# Minibinder design against a Blautia YdhG-like protein

The chemical problem at this site was how to fit a helical binder against a mixed surface, made mostly of loops, where aromatic and aliphatic side chains lay beside charged and hydroxyl groups. Covering the nonpolar parts of such a surface can be favorable, but polar groups buried along with them need partners to replace water.

The target was a YdhG-like domain-containing protein from Blautia, possibly a single domain of it, and the binder was a 63-residue minibinder. All structures and binding effects described here were predicted by computation, and none was measured in a laboratory.

Target sequence: MDKGRIKNILFAADTFKECNQFLNDLANDLFEKGIIFDINKRAMSIKTKNARLICVSETLSYSGLFQRLPFDYYIFTGYARWEEHGFHKLCISRTKIGAKEIDDMNDLIRVMLGEEMLNGRGNDNKTS

Starting binder sequence: NLMDLLDNLDLLLEAFRAAVKDARRSGTPEAYRLAEKIFDTIVEHLPDIAAEIPREAREGGAQ

Modelled complex:
């Protein structure tokens, strides 16, 4: 049983600035909702009790956390959504079989709280 | 804040070093282009740091 195992969330965007903006926006949302979190700009990550979100762009793809962690959830923007693009292939290679896409902020907050998503979509990559 | 921007710079420098090492190992033009993109991102980040210094000073370095 994987008790206490933190869920890993990959946020992928085209640029460092987009990653940074998303991280700041998520931190503001968590703060406004009274959710305890740690932000780490050295790792481009936010961690709660239940989850860790890591931001990546092509320029950050050599980061140790991105290369070592398997991801349970993903949020792809920009070129990361383009299935034929190398960045998409790289990002998807880091996701677990059965990884789920998060496509709205409320589901992201639910995952950060250790809850189930309401949109409940499965990993589309599994069925091709 | 300024410390967050410096933490971002540390991350970018770490990524640049790793990309350069990878490019030297693989020798591919693709790997060197990625290293160049990271360097360009670092250069773009420096004005943000420069702008934050006087902004923090105007706010009096609140405790």
């Amino acid at each position: 049983m994987d008790k206490g195992r933190i869920k890993n969330i990959l946020f992928a965007a085209d640029t460092f600035k987009e990653c940074n903006q998303f991280l700041n926006d998520l931190a503001n949302d968590l703060f406004e909702k009274g959710i305890i979190f740690d932000i780490n700009k050295r790792a481009m990550s936010i961690k709660t009790k239940n989850a860790r979100l890591i931001c990546v762009s092509e320029t950050l793809s050599y980061s140790g956390l991105f290369q070592r962690l398997p991801f349970d959830y993903y949020i792809f923007t920009g070129y990361a959504r383009w299935e034929e693009h190398g960045f998409h292939k790289l990002c998807i290679s880091r996701t677990k079989i059965g990884a789920k896409e998060i496509d709205d902020m409320n589901d992201l907050i639910r995952v950060m709280l250790g809850e189930e998503m309401l949109n409940g979509r499965g990993n589309d990559n599994k069925t091709s | 804040n300024l410390m967050d921007l410096l933490d971002n710079l540390d991350l970018l420098l770490e990524a640049f070093r790793a990309a350069v090492k990878d490019a030297r190992r693989s020798g591919t033009p693709e790997a060197y282009r990625l290293a160049e993109k990271i360097f360009d991102t670092i250069v773009e980040h420096l004005p943000d740091i420069a702008a934050e210094i006087p902004r923090e000073a105007r706010e009096g370095g609140a405790q």

In the starting model, the binder's first helix ran past target F16, N20, K41, R42, M44, L60 and Y62. Its second helix met target F16, K17, E58, T59 and Y62. Each trial changed the best binder so far, called the reference, and was compared with it.

## 1. L11→D

L11→D ranked lower than the reference. Binder L11, in the first helix, had rested against target R42, M44 and L60, and the aspartate variant could not be placed with confidence. Although an arginine was close by, the methionine and leucine made this a largely nonpolar spot, probably a costly place for a short, charged side chain. Leucine was kept.

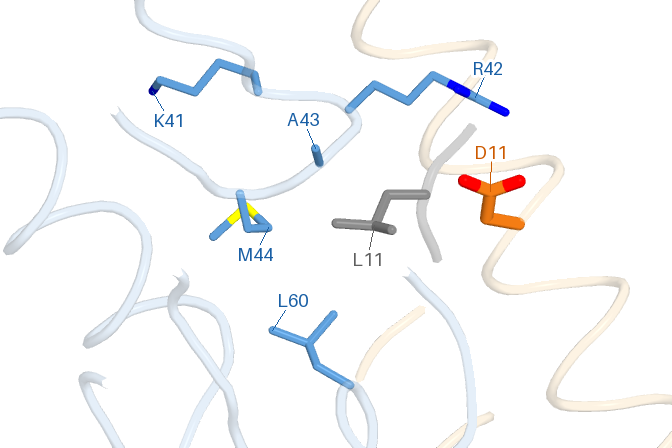
L11→D beside target R42, M44 and L60, with the old side chain in gray, the new one in orange and target residues in blue. Throughout, dashed lines are the polar contacts of just the one model drawn; the text goes by what most predictions agree on, which may be fewer bonds.

## 2. L34→G

With L34→G, computed binding went down. The leucine, in the binder's second helix, had lain against target E58 and Y62, and no reliable binding arrangement emerged without it. Glycine removes the side chain and also tends to destabilize helices, so either effect could have contributed. The change was dropped.

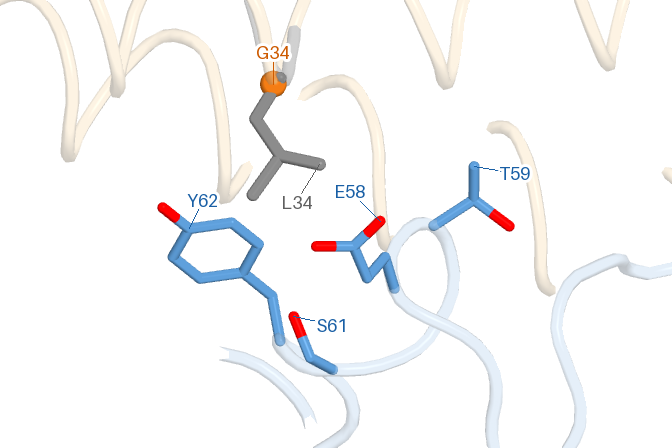
L34→G near target E58 and Y62, with the variant superimposed on the earlier design's pose.

## 3. L12→R

L12→R scored far below the reference and was discarded. Binder L12, in the first helix, had made a nonpolar contact with target F16, whereas the arginine variant's position on the target was uncertain. Arginine can interact favorably with an aromatic ring, but here a long, charged side chain seemed a poor substitute for leucine.

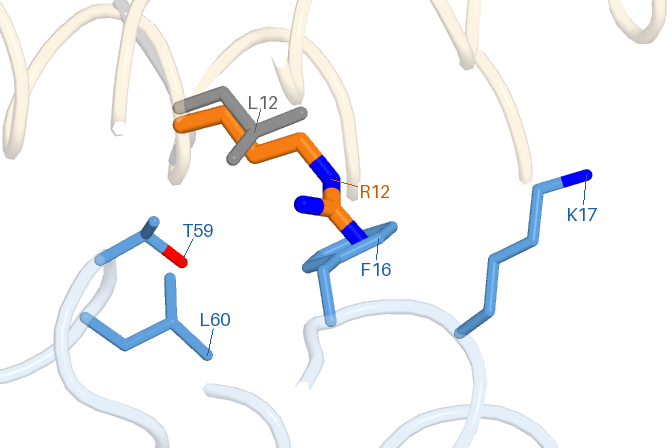
L12→R near target F16, K17 and L60, with the variant overlaid on the earlier design's pose.

## 4. D7→W

D7→W ranked worse, so aspartate stayed. Binder D7 had sat in the first helix against target K41 and R42, and the tryptophan variant gave no dependable model of the complex. The large indole ring may have been hard to accommodate beside these basic residues. The negative charge was lost too, and this trial alone could not separate the two effects.

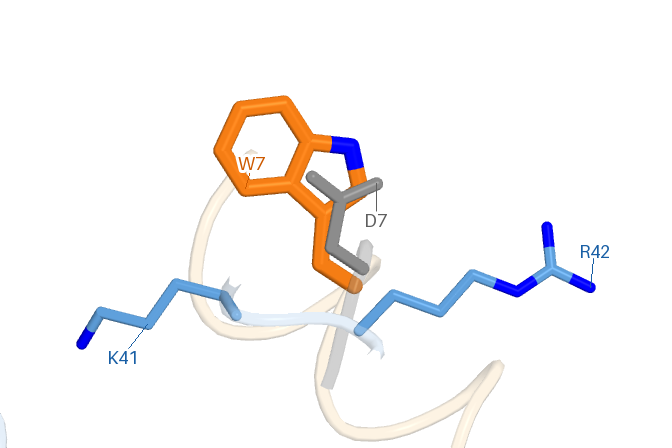
D7→W next to target K41 and R42.

## 5. L11→I

Computed binding fell with L11→I, and the reference stood. The leucine's contacts with target R42, M44 and L60 gave way to an uncertain placement of the binder. Isoleucine matches leucine in size and nonpolar character but branches closer to the backbone. Together with the aspartate result, this suggested that the position depended on shape as well as hydrophobicity.

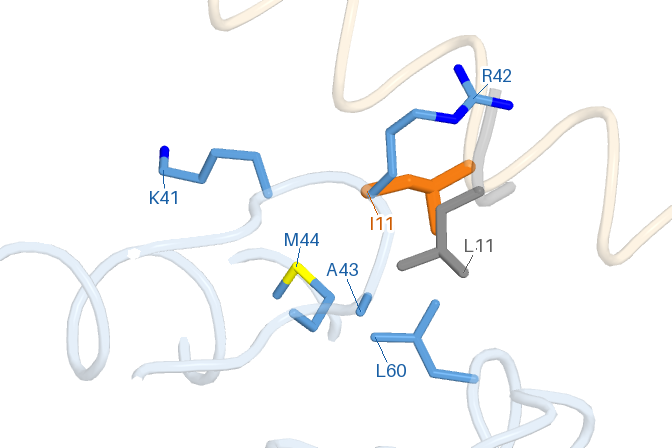
L11→I among target R42, M44 and L60.

## 6. N8→L

N8→L ranked about level with the reference. Binder N8, in the first helix, had touched target F16 and K41 while hydrogen bonding to target N20 and the K41 backbone. Leucine gave up those bonds but lay against target F16, N20, K41 and M44, and binder H45 also came into contact with F16. The added packing plausibly offset the lost hydrogen bonds. The change was not carried forward.

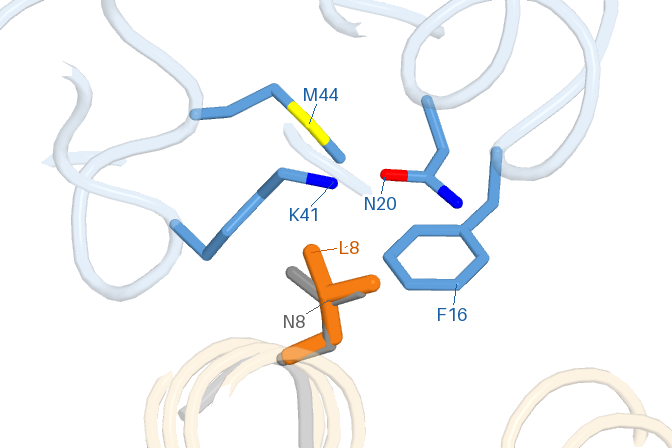
L8 in place of N8, surrounded by target F16, N20, K41 and M44.

## 7. L34→F

The L34→F variant scored below the reference and was set aside. Where binder L34 had met target E58 and Y62, phenylalanine left no trustworthy structure to inspect. An aromatic ring might seem a natural partner for tyrosine, but this one may have been too bulky or rigid for the space.

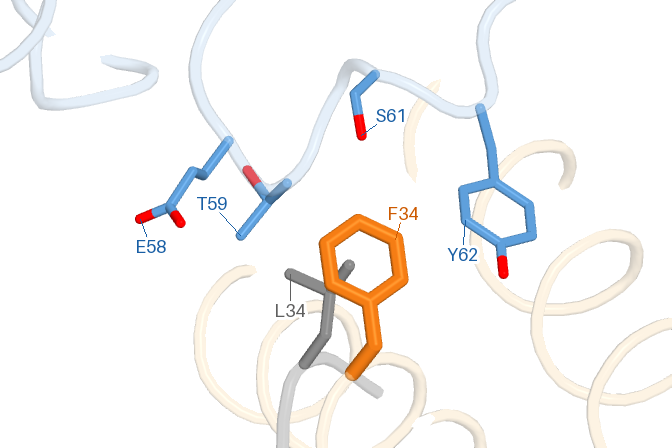
L34→F beside target E58, T59 and Y62.

## 8. L12→I

L12→I ranked lower, and leucine was retained. Binder L12 had leaned on target F16, while the isoleucine variant had no well-defined position on the target. Since this change added no charge and preserved side-chain volume, the likely issue was geometry: branching next to the backbone may have suited either the contact or the helix less well.

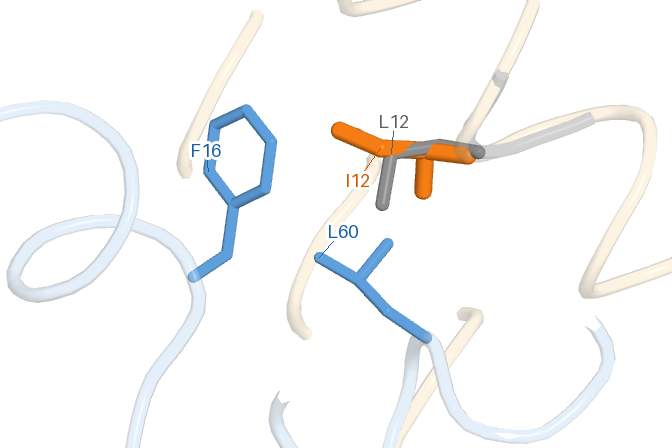
L12→I near target F16 and L60.

## 9. D4→N

D4→N left computed binding essentially unchanged. Near the start of the binder's first helix, aspartate and asparagine both rested against target K41. Removing the charge while keeping the shape had no clear cost, which suggested that attraction to the lysine contributed little here. The reference kept D4.

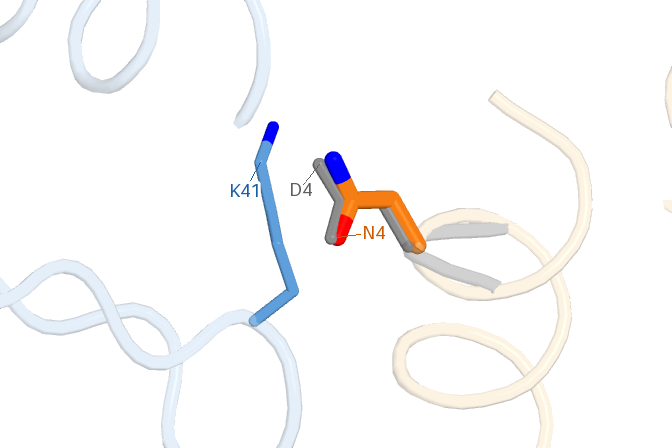
D4→N alongside target K41.

## 10. L34→Q

L34→Q scored about the same as the reference and was not adopted. Leucine had contacted target E58 and Y62, but glutamine only grazed Y62. Binder D22 lost its hydrogen bond and packing with that tyrosine, and binder K37 lost its salt bridge to target E58. Meanwhile, binder I38 gained contact with Y62, perhaps compensating in part.

Taken with glycine and phenylalanine, the result suggested that position 34 suited a medium-sized, helix-friendly side chain, which did not have to be nonpolar.

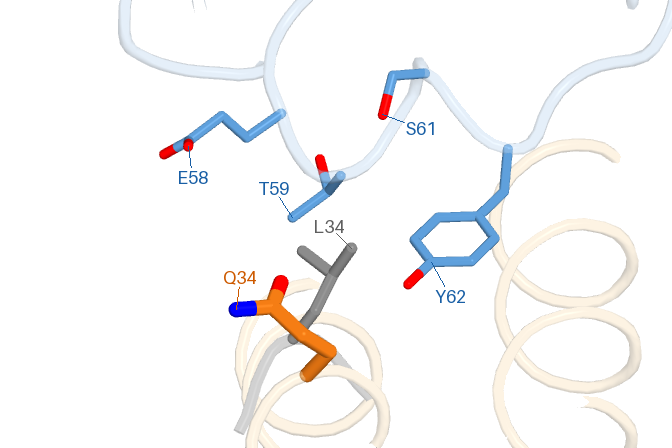
L34→Q in the neighborhood of target E58 and Y62.

## 11. N8→Q

N8→Q ranked higher and became the reference. Like asparagine, glutamine touched target F16 and K41 and hydrogen bonded to target N20. It lost the bond to the K41 backbone but reached target M44, and binder H45 settled against target F16.

Leucine had produced the same new M44 and H45 contacts without an improvement. Glutamine's advantage therefore probably lay in combining the extra packing with an amide that could still bond to N20.

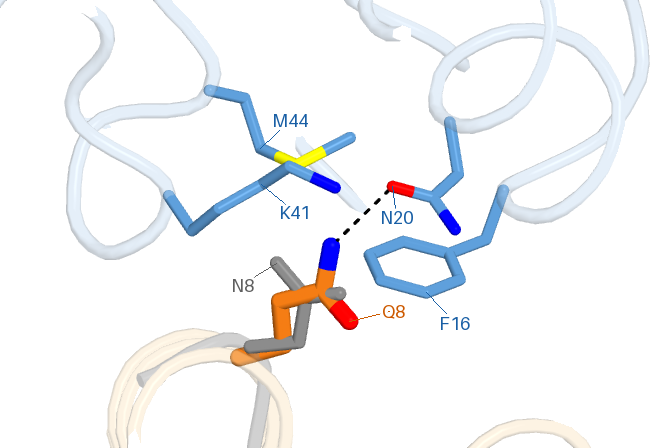
N8→Q among target F16, N20, K41 and M44.

## 12. P47→E

On the new reference, P47→E ranked worse. Neither proline nor glutamate at this position in the binder's second helix made lasting contact with the target, so the contacts did not explain the drop. An effect on the binder's own shape was possible, since proline restricts the backbone. P47 stayed.

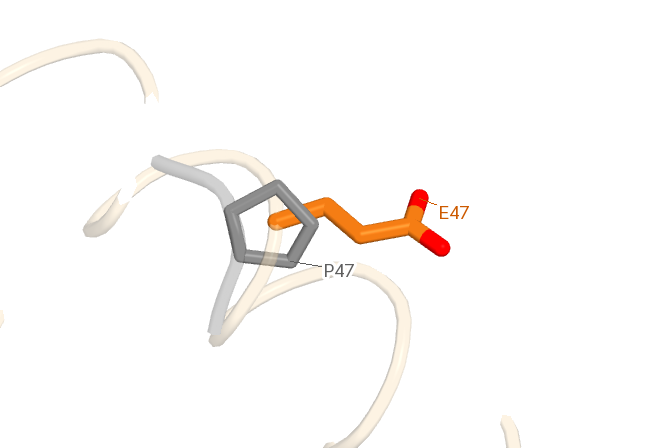
P47→E on the binder, with no target residue close enough to be drawn.

## 13. K21→R

K21→R made no appreciable difference to the ranking. Binder K21, in the first helix, had no persistent partner on the target, and arginine found none either. The swap preserved a long, positively charged side chain, consistent with the neutral outcome. It was not kept.

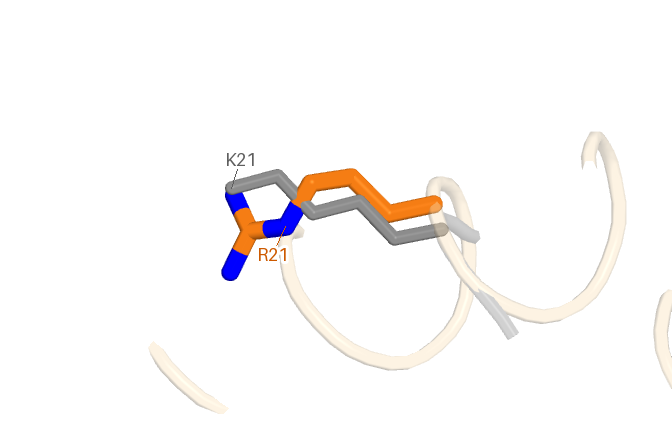
K21→R, shown without target residues because none lies near enough.

## 14. L12→V

Computed binding dropped sharply with L12→V, which was rejected. Leucine had reached target F16, but the valine variant could not be positioned reliably. Valine shares isoleucine's branching near the backbone and is shorter, which may explain its larger penalty. With arginine, isoleucine and valine all behind leucine, the position appeared to need a nonpolar side chain of leucine's reach and shape.

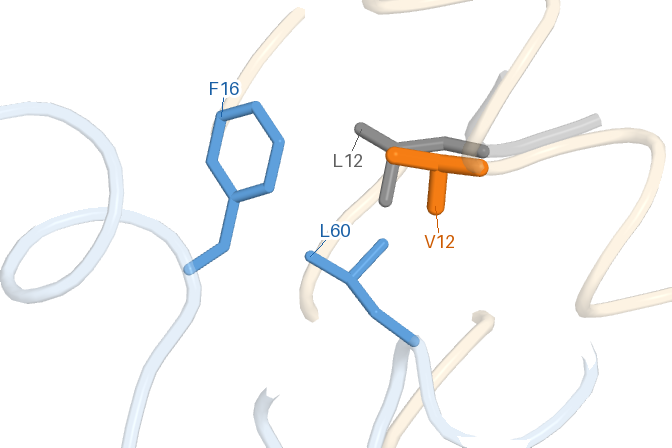
L12→V near target F16 and L60.

## 15. D7→Q

D7→Q ranked on a par with the reference, which remained in place. Binder D7 by now touched only target R42, and glutamine did the same. Elsewhere, binder L11 gained contact with target L65, and binder E14 hydrogen bonded to the backbone of target G64. Binder H45 lost contact with target F16, and the salt bridge from binder D48 to target K17 disappeared.

These shifts apparently balanced out. Because a neutral side chain was tolerated, tryptophan's earlier penalty more likely reflected its bulk or nonpolar character than the missing charge.

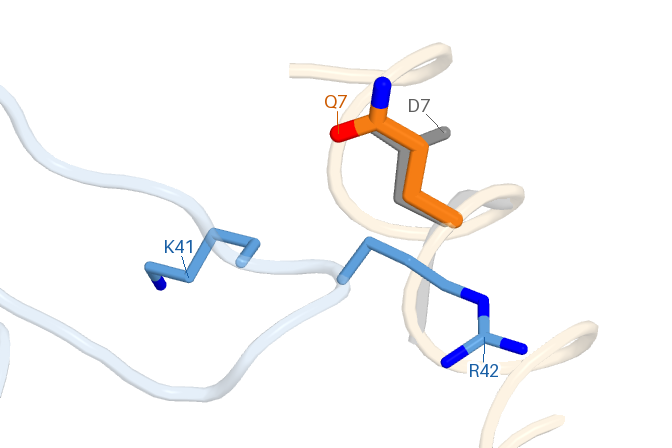
D7→Q beside target K41 and R42.

## 16. A15→N

A15→N scored far above the reference and replaced it. Binder A15, in the first helix, had only brushed target T59 and Y62. Asparagine nestled against target T59, L60 and Y62, and hydrogen bonded to the backbone of S61, Y62 and S63 as well as to the S63 side chain.

Loops often leave backbone groups free to bond, and asparagine's compact amide can both donate and accept hydrogen bonds. Filling the space while pairing with those groups probably accounted for the gain, which came despite the loss of the salt bridge between binder D48 and target K17.

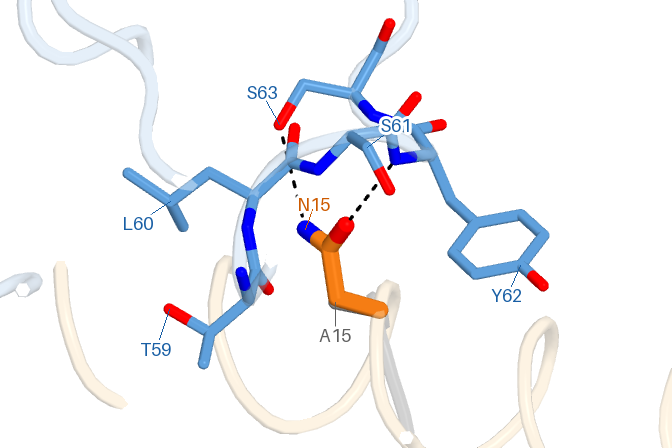
A15→N against target T59, L60, S61, Y62 and S63.

## 17. I38→T

With I38→T, computed binding held roughly steady. Both side chains, in the binder's second helix, lay against target T59, so the smaller, more polar threonine seemed sufficient for that contact. Binder N15 lost its hydrogen bond to the target S63 side chain but kept those to the loop backbone, hinting that the side-chain bond was dispensable. Isoleucine was retained.

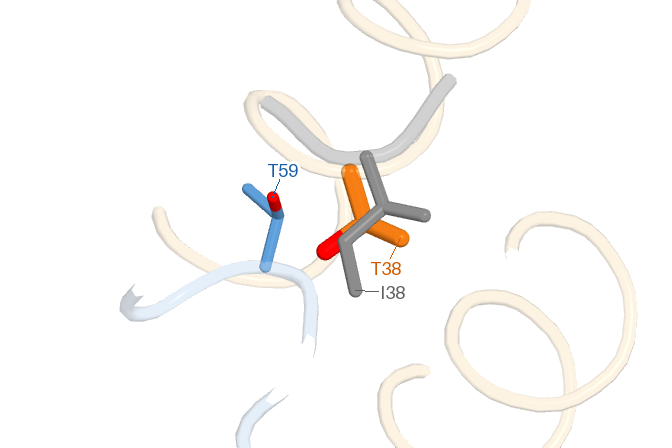
I38→T next to target T59.

## 18. E36→R

E36→R ranked neither clearly higher nor lower, and it was not taken forward. Glutamate and arginine at this position in the binder's second helix both lacked a stable contact with the target. That separation from the interface probably explained why even a charge reversal mattered so little.

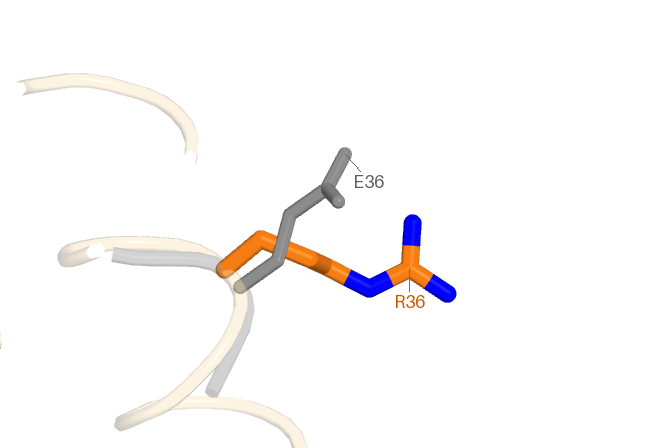
E36→R on the binder, with no target residue within drawing range.

## The final design

The best design overall carried N8→Q/A15→N. It ranked far better than the starting binder, and its interface was predicted with confidence.

Final binder sequence: NLMDLLDQLDLLLENFRAAVKDARRSGTPEAYRLAEKIFDTIVEHLPDIAAEIPREAREGGAQ

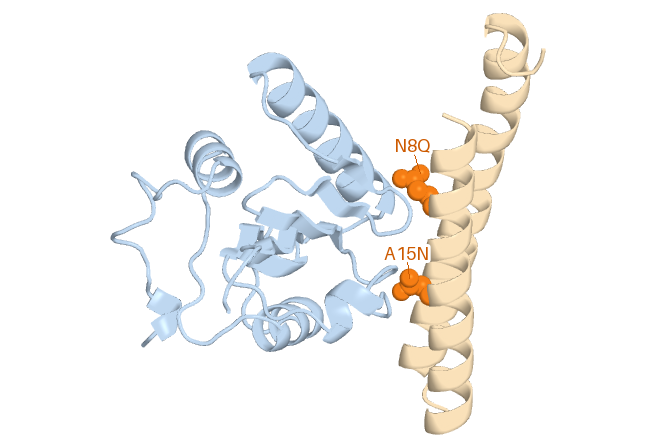
The whole final complex, with the target in pale blue, the binder in pale orange and the side chains that differ from the start as orange spheres.

## What the predictions favored at this site

The predictions favored a first helix that combined well-fitted leucines with amides placed for hydrogen bonding. Binder L11 covered target R42, M44 and L60, and binder L12 met target F16. Every replacement tried at these positions ranked lower, whether charged or nonpolar and branched near the backbone. Asparagine at binder position 15 gave the largest gain in computed binding, probably by pairing with the backbone of target S61 to S63. Position 8 did best with glutamine, which reached target M44 while still bonding to target N20.

Around these positions, binder A18, A19, D22 and L34 surrounded target Y62, and binder T41 and H45 added contact with target F16. Position 34 accepted leucine or glutamine, but glycine and phenylalanine were disfavored. Binder position 38 could meet target T59 with either isoleucine or threonine.

Charge seemed less decisive at the edges. The final model had salt bridges from binder E14 to target R42 and from binder K37 to target E58, but the latter had been lost in one trial without a clear cost. Binder positions 4 and 7 tolerated neutral amides, though tryptophan at 7 ranked lower. Away from the interface, binder positions 21 and 36 accepted arginine, while the predictions favored keeping P47 over replacing it with glutamate.